# Fitting a minibinder to a VOC domain protein

The starting design is an 86-residue minibinder that lays a four-stranded sheet across the helices of its target, a VOC domain-containing protein from Pseudomonadota.

Target sequence: MIDHLEISVSNLSAASAFYSAALAPLGYRHVVAREALCGFGTSEIAPEFWVRTGGPSQPLPHVAFNCASRELVRRCYAAAVTTGAGSLVEPTLMTRVHANYFAAQVRDPDGHNIEFACHAAESL

Starting binder sequence: VDEALKKKVKEVIEEYKKKFKEKFGDNIKVIQNVIKFPGTNTTIVVVVILADPGLLFVSAIERIKKPDGSVEVKIIYENIVDVPLA

Backbone model:
Amino acid sequence: MIDHLEISVSNLSAASAFYSAALAPLGYRHVVAREALCGFGTSEIAPEFWVRTGGPSQPLPHVAFNCASRELVRRCYAAAVTTGAGSLVEPTLMTRVHANYFAAQVRDPDGHNIEFACHAAESL
Amino acid sequence: VDEALKKKVKEVIEEYKKKFKEKFGDNIKVIQNVIKFPGTNTTIVVVVILADPGLLFVSAIERIKKPDGSVEVKIIYENIVDVPLA
């Protein structure tokens, strides 16, 4: 398991607003904001995902968030796009990965590739 | 200071809860994240309303204290999206 991940962004406020909305359907409600850093967690212990000041990450990262259902993939994608984020891949089945891989991809405010992916069968 | 932000957040939540309640009844969930950056003039409240089945509202509301001492509260984004259900 990855314990935590940190990426750098050019505008901390804009990125923080983006991830707060996009990750909300996944239960990222624990927010720790500092002067140059903002963390998002699914529990009150320690945030799992962090953004920091310093400009876009180089090279641009590809980060995928695991979603327990296809509905959650759609909700995270919709939340991200409604913040003004660029769409890369609308929610769809990607059988090249495997039979049940359902995912969507967006650009965060710095153009980082952010993916929401579900491995579960549709009935879940 | 925070009273203006609280008032705006309350107005947004009540407006969209009313809109969603008509279509979805009590099957809505309101998520509110407060992002307060220490030592800055900026606080952001992000509101997400999830409705079962298949609706999503998102808004981000920013409070900025201007150099002249006045406080600005504005909506950064505010959108409703139908999320297709299986």
């Amino acid at each position: 398991m990855i314990d935590h991940l940190e990426i750098s962004v050019s505008n901390l406020s804009a990125a923080s607003a983006f991830y707060s909305a996009a990750l909300a359907p996944l239960g990222y409600r624990h927010v720790v904001a500092r002067e140059a850093l903002c963390g998002f967690g699914t529990s009150e212990i320690a945030p799992e995902f962090w953004v920091r000041t310093g400009g876009p990450s180089q090279p641009l990262p590809h980060v995928a968030f695991n979603c327990a259902s296809r509905e959650l993939v759609r909700r995270c994608y919709a939340a991200a796009v409604t913040t003004g984020a660029g769409s890369l891949v609308e929610p769809t089945l990607m059988t090249r990965v495997h039979a049940n891989y359902f995912a969507a991809q967006v650009r965060d405010p710095d153009g980082h590739n952010i993916e929401f992916a579900c491995h579960a069968a549709e009935s879940l | 200071v925070d009273e203006a932000l609280k008032k705006k957040v309350k107005e947004v939540i009540e407006e969209y809860k009313k809109k969603f309640k008509e279509k979805f009844g009590d099957n809505i969930k309101v998520i509110q994240n407060v992002i307060k950056f220490p030592g800055t003039n900026t606080t952001i409240v992000v509101v997400v309303i999830l409705a079962d089945p298949g609706l999503l509202f998102v808004s981000a509301i920013e409070r900025i204290k201007k150099p002249d001492g006045s406080v600005e509260v504005k909506i950064i984004y505010e959108n409703i999206v139908d999320v297709p259900l299986a």

The binder's Ile44, Val46 and Val48 lie along the target helix running from Ser13 to Ala24, which Tyr77 also meets. Binder Leu56, Val58 and Val81 cover a second helix around target Ala78 and Thr82. At the edges, binder Phe37 rests on target Leu12, and binder Asp52 pairs with target Arg75.

Every structure and effect described here comes from computation, with nothing measured. Each mutant is made from the running best, initially the starting design, and compared with it.

## The sheet and its rim

What do I31V and V48W do to the binder's affinity for the target?

Prediction: They lower it. Binder Ile31 and Val48, on neighboring strands, both pack against target Ala24, with Ile31 also reaching Arg29. The mutant has no reliable docked position. Valine may fall short, or tryptophan may crowd the helix.

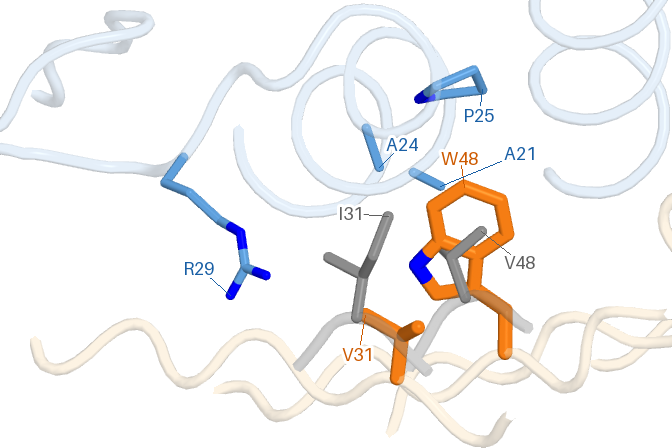
V48W and I31V near target Ala21, Ala24 and Arg29, with old side chains gray, new ones orange and target residues blue. Throughout, dashed lines are the polar contacts of just the one model drawn; some don't hold up in repeat predictions, and the text doesn't count them.

Which direction does affinity move with Q32H, A60E and A86G?

Prediction: Downward, and the binding mode becomes uncertain. Binder Gln32 has no lasting contact, while Ala60 and Ala86 only graze target Ala17 and Arg74. A charged glutamate facing the nonpolar Ala17 is a plausible culprit.

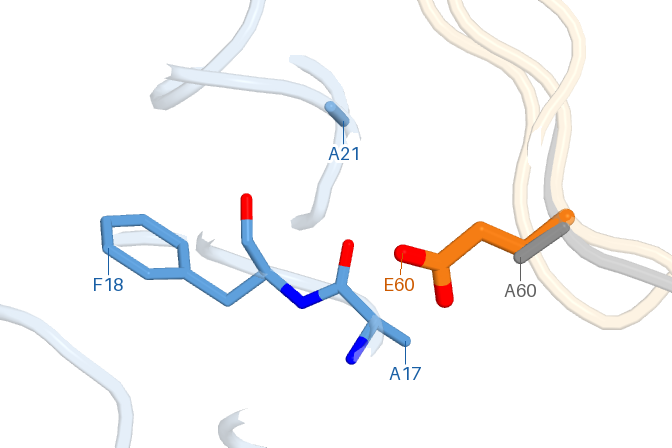
A60E, overlaid on the earlier pose, near target Ala17, Phe18 and Ala21.

Verdict on L56Y and V83F?

Prediction: Detrimental. Binder Leu56 sits on target Ala78 and Ala79, and binder Val83 on Arg74 and Arg75. With aromatic rings at both positions, no clear complex emerges, perhaps for lack of room against this helix.

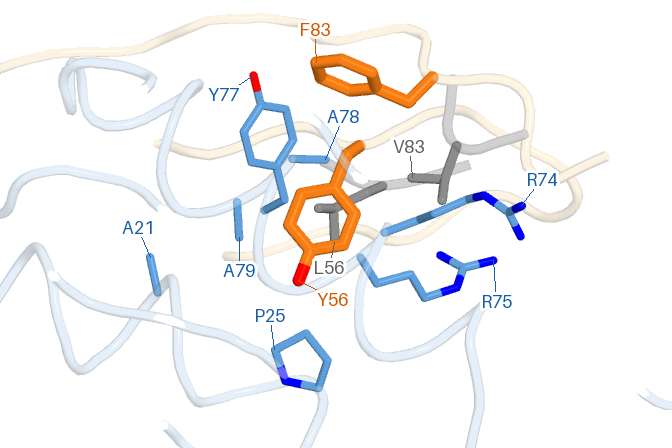
L56Y and V83F near target Arg74, Arg75, Ala78 and Ala79.

True or false: I35S with L85Y strengthens binding.

Prediction: False; binding gets weaker. Binder Ile35 leans on target Ser16, and Leu85, in the tail, on target Glu71. Serine gives up nonpolar surface and tyrosine adds bulk, and either might explain why the mutant cannot be placed with confidence.

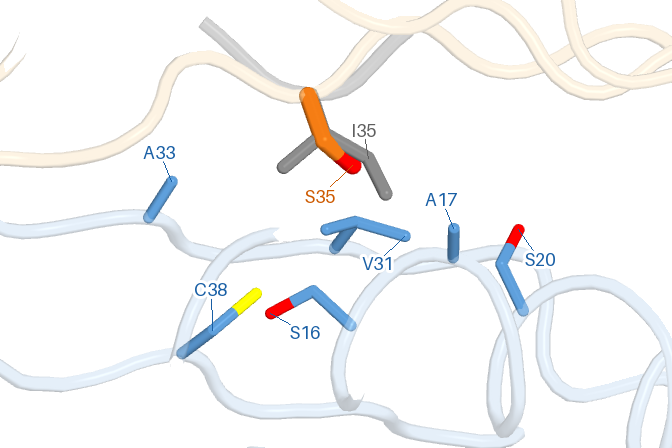
I35S, overlaid on the earlier pose, near target Ser16, Ser20 and Cys38.

## Strands 1 and 2 and their loops

What do N33D and L50E do to affinity?

Prediction: They raise it greatly, and both carry into the running best. Binder Asn33 offers a hydrogen bond to target Ser20. Asp33 keeps it, bonds to the side chain and backbone of target His30, and packs against Arg29 and His30. Binder Glu50 only brushes target Pro25 and Arg75, and binder Leu85 loses its contact. The new network suggests Asp33 contributes most, although both acids could suit the nearby arginines.

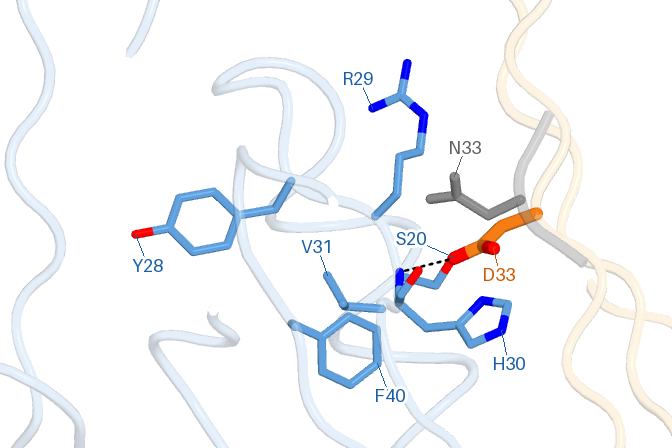
N33D beside target Ser20, Arg29 and His30.

Which way does affinity move with D33K, V48F and V58T?

Prediction: Sharply downward, with no dependable pose. Lysine replaces the binder's hydrogen-bonding Asp33 and brings positive charge toward target Arg29. Phenylalanine enlarges a valine lying on target Ala21 and Ala24, and threonine adds polarity against Ala21, Ala79, Thr82 and Thr83. Any of these could contribute.

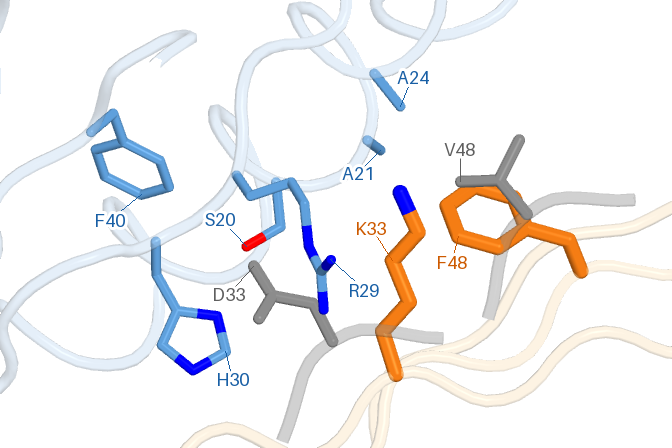
D33K and V48F near target Ser20, Ala24, Arg29 and His30.

Verdict on I31R, E50T and E62A?

Prediction: Very detrimental; the docking is unresolved. Binder Ile31, packed on target Arg29, becomes an arginine that may repel it. The other edits remove an acid near target Arg75 and the side chain with which binder Glu62 hydrogen-bonds to target Ser13.

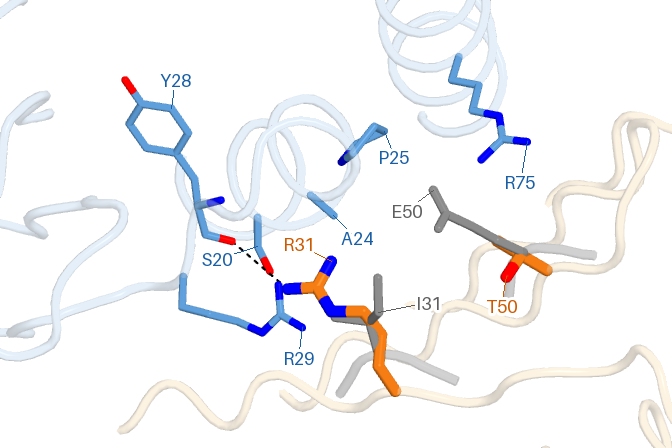
I31R and E50T near target Ala24, Arg29 and Arg75.

True or false: F37R with P38A strengthens binding.

Prediction: False; binding gets much weaker, and no convincing complex forms. In the loop after strand 1, binder Phe37 covers target Leu12, Ser13 and Ala33, while Pro38 touches Arg34 and shares a backbone hydrogen bond with Glu35. Arginine probably suits that largely nonpolar patch poorly, and alanine may loosen the loop.

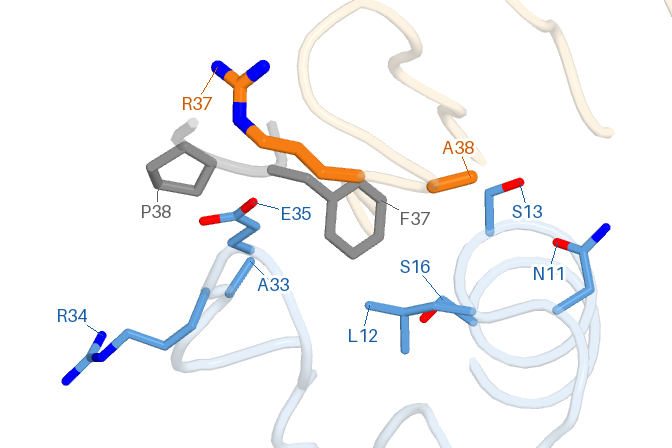
F37R and P38A, overlaid on the earlier pose, near target Leu12, Ala33 and Arg34.

What do I31D, G39R and D52Y do to affinity?

Prediction: They lower it steeply and leave the orientation in doubt. The binder trades Ile31 on target Ala24 for a charge, enlarges Gly39 near target Glu35, and gives up the Asp52 salt bridge to target Arg75. Smaller, positive and negative residues at binder position 31 all appear in weaker mutants, which hints that isoleucine fits best.

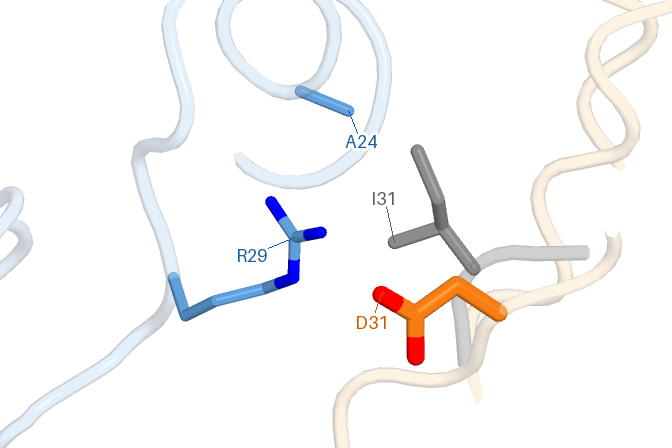
I31D, overlaid on the earlier pose, near target Ala24 and Arg29.

## Strand 4 and the surrounding sheet

Which direction does affinity move with F37L, L56F and Y77T?

Prediction: Far downward, without a trustworthy pose. Binder Tyr77 packs on target Ala17 and Thr83 and hydrogen-bonds to the Ala17 backbone, a span threonine is unlikely to cover. The binder also loses its ring over target Leu12 and again presents one to Ala78 and Ala79, so the cause stays open.

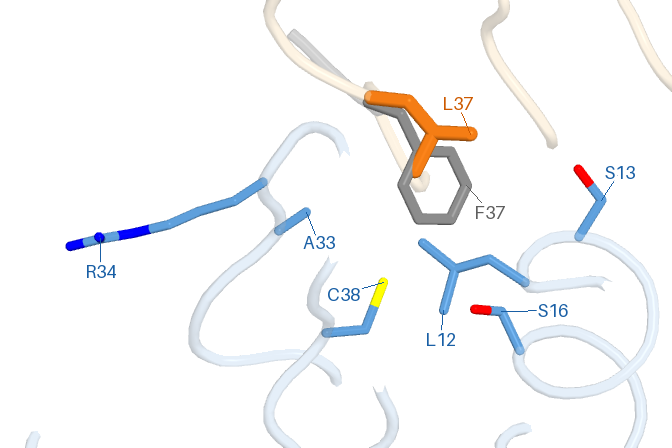
F37L near target Leu12, Ser13 and Ala33.

Verdict on A60S and Y77K?

Prediction: Strongly detrimental, with the binder's placement unclear. Both binder positions face target Ala17, Ala60 only lightly. Serine is a modest change, so the likelier cause is swapping the tyrosine's ring and hydroxyl for a flexible, charged chain.

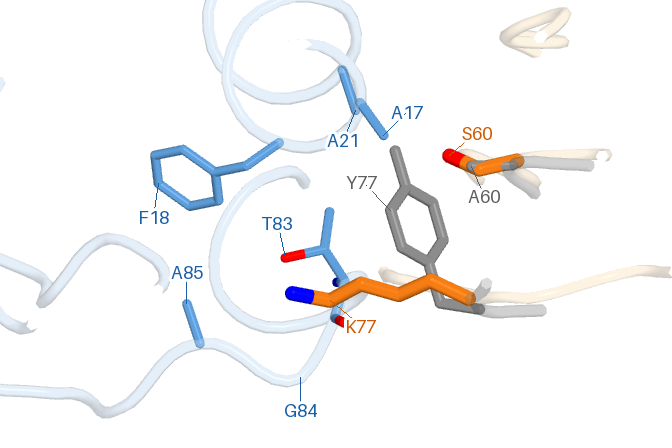
Y77K and A60S, overlaid on the earlier pose, near target Ala17, Phe18 and Thr83.

True or false: Q32I with I76L strengthens binding.

Prediction: True, binding improves, and this mutant becomes the running best. Binder position 32 still has no stable contact, and Leu76 skims target Ser13 and Ala17 as isoleucine does, so local contacts do not explain the gain. Elsewhere, binder Glu50 forms a salt bridge with target Arg75, though binder Lys29 also nears that like charge. Packing on target Ser13 and Ala79 thins. The sheet may have settled differently.

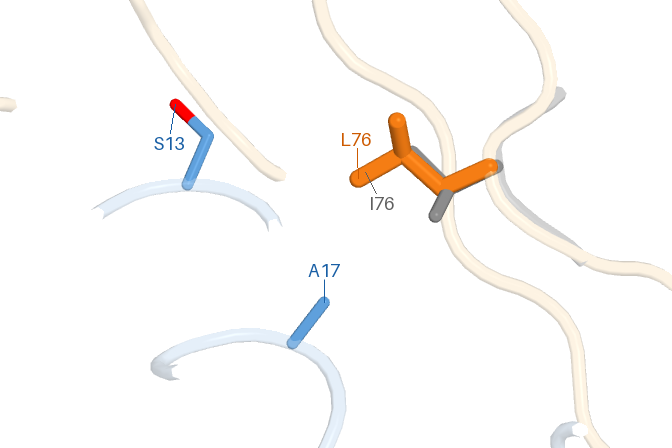
I76L beside target Ser13 and Ala17.

What do I35N and Y77Q do to affinity?

Prediction: They lower it a great deal. Binder Ile35 nestles among target Ser16, His30 and Cys38, while Tyr77 links Ala17 and Thr83. With polar amides at both sites, the mutant finds no settled position, plausibly because two packing contacts suffer together.

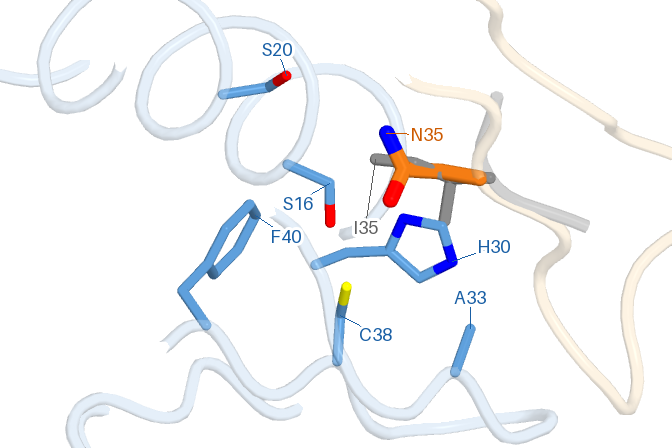
I35N, overlaid on the earlier pose, near target Ser16, His30 and Cys38.

Which way does affinity move with D33N, I35T and V58S?

Prediction: Nowhere much; it stays put, and the edits are not kept. Binder Asn33 retains the bond to the target's His30 backbone but loses those to the Ser20 and His30 side chains. Binder Thr35 and Ser58 exchange some packing for hydrogen bonds to target Ser16 and Thr82, respectively. These gains may offset the losses, suggesting that small polar residues work where they find a partner.

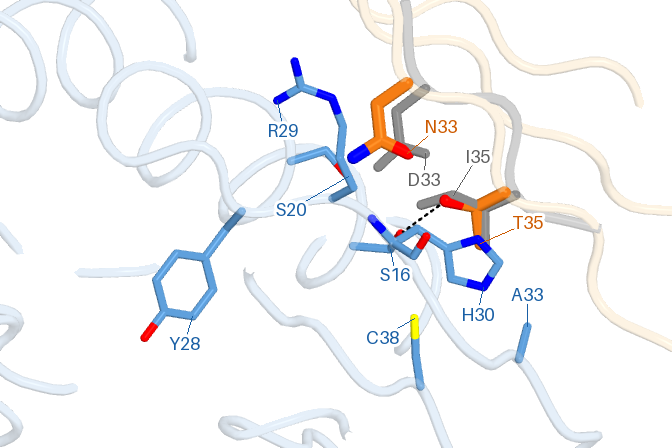
D33N and I35T near target Ser16, Ser20 and His30.

Verdict on Y77Q and P84D?

Prediction: Highly detrimental. Binder Gln77 still touches target Thr83 but loses both the packing and the hydrogen bond at Ala17. Binder Asp84, like the proline, hardly meets target Arg74. Contacts with target Arg29 and Ser13 also vanish. Losing the tyrosine seems the main cost.

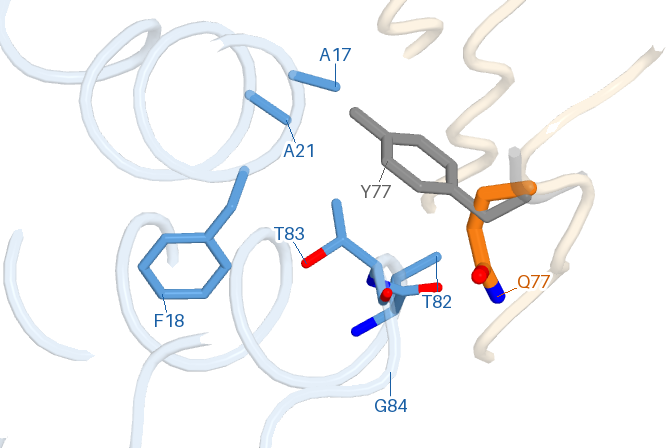
Y77Q near target Ala17 and Thr83.

True or false: K29P with Y77R strengthens binding.

Prediction: False; binding gets far weaker. Binder Pro29 removes a like charge near target Arg75, though proline can distort a strand. Binder Arg77 packs on target Thr83 and bonds to its backbone but abandons Ala17. Every mutant lacking Tyr77 fares poorly, which points to that residue, even though it never changes alone.

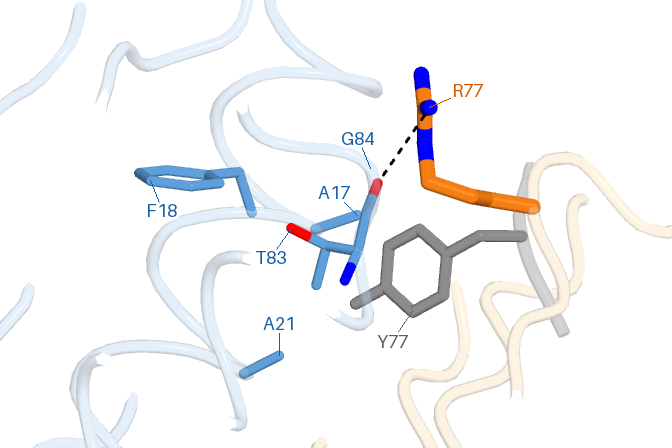
Y77R near target Ala17, Thr83 and Gly84.

## The edge by target Ala33 and His30

What do E15K, P38K and R63Y do to affinity?

Prediction: They raise it, and all three join the running best. Binder Pro38 touches target Arg34 and bonds to the Glu35 backbone; Lys38 instead makes a backbone-to-backbone hydrogen bond with Ala33. Binder Phe37 picks up Arg34, while Ile35 loses target Cys38. The loop may fit better, as lysine has a backbone NH that proline lacks. Binder positions 15 and 63 make no persistent contact before or after, but could act through the fold.

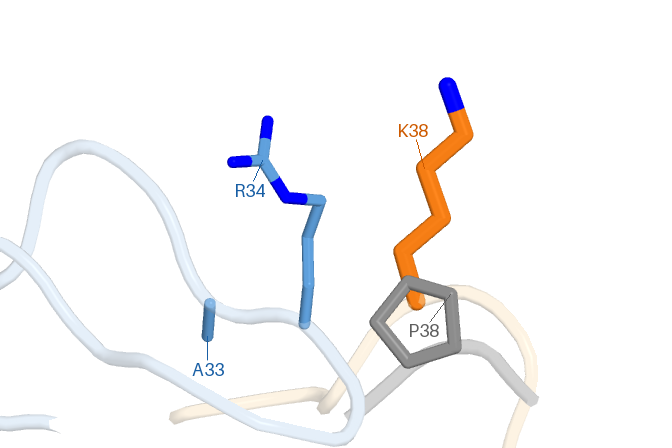
P38K beside target Ala33 and Arg34.

Which direction does affinity move with D33N and L76V?

Prediction: Steeply downward, with no reliable complex. The edits alter binder Asp33, bonded to target Ser20 and His30, and shorten binder Leu76, which now rests on target Ser13. Asn33 is tolerated alongside I35T and V58S, so the loss may come from valine, or from lacking those compensating hydrogen bonds.

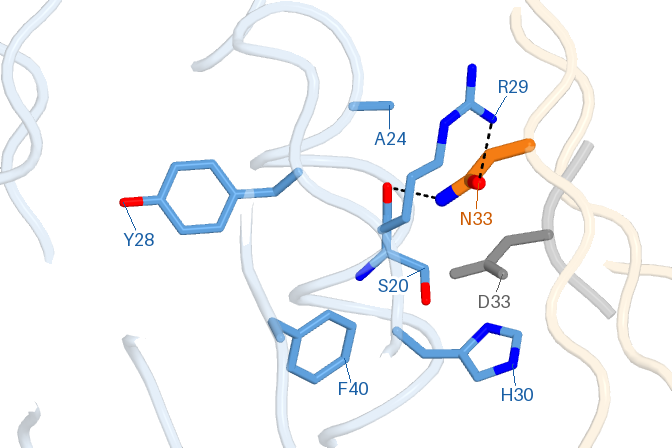
D33N near target Ser20, Arg29 and His30.

## What this target wants

The best design overall carries E15K, Q32I, N33D, P38K, L50E, R63Y and I76L. It has a confidently modelled interface and is predicted to bind far better than the start.

Final binder sequence: VDEALKKKVKEVIEKYKKKFKEKFGDNIKVIIDVIKFKGTNTTIVVVVIEADPGLLFVSAIEYIKKPDGSVEVKILYENIVDVPLA

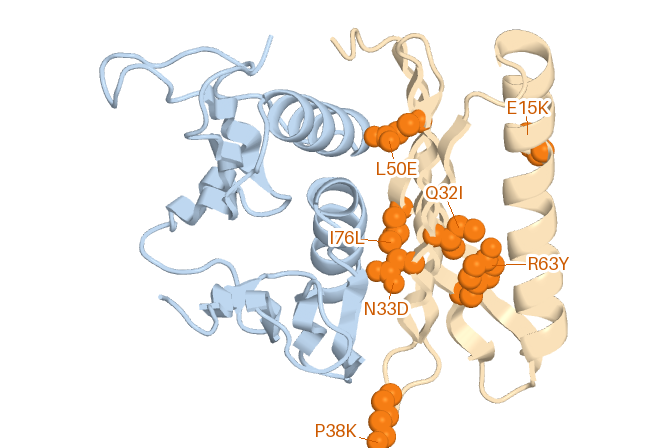
The final complex, with the target pale blue, the binder pale orange and side chains that differ from the start as orange spheres.

The predictions favor a sheet of compact nonpolar side chains over the target's alanine-rich helices: binder Ile31, Val46, Val48 and Leu56, with Leu76 beside target Ser13. They favor two aromatic anchors, binder Tyr77 between target Ala17 and Thr83, and binder Phe37 over target Leu12 and Ala33.

Polar groups do best with specific partners. Binder Asp33 meets target Ser20 and His30, Glu50 pairs with target Arg75, Glu62 bonds to target Ser13, and the backbone at binder position 38 bonds to target Ala33. Positions 35 and 58 appear to accept either nonpolar packing or a small side chain that finds a hydrogen bond.

The predictions disfavor replacing either anchor, placing aromatic rings at binder positions 48 or 56, putting a charge at 31 or 60, and putting a positive charge at 33. Since every mutant combines edits, these preferences for individual positions remain inferences.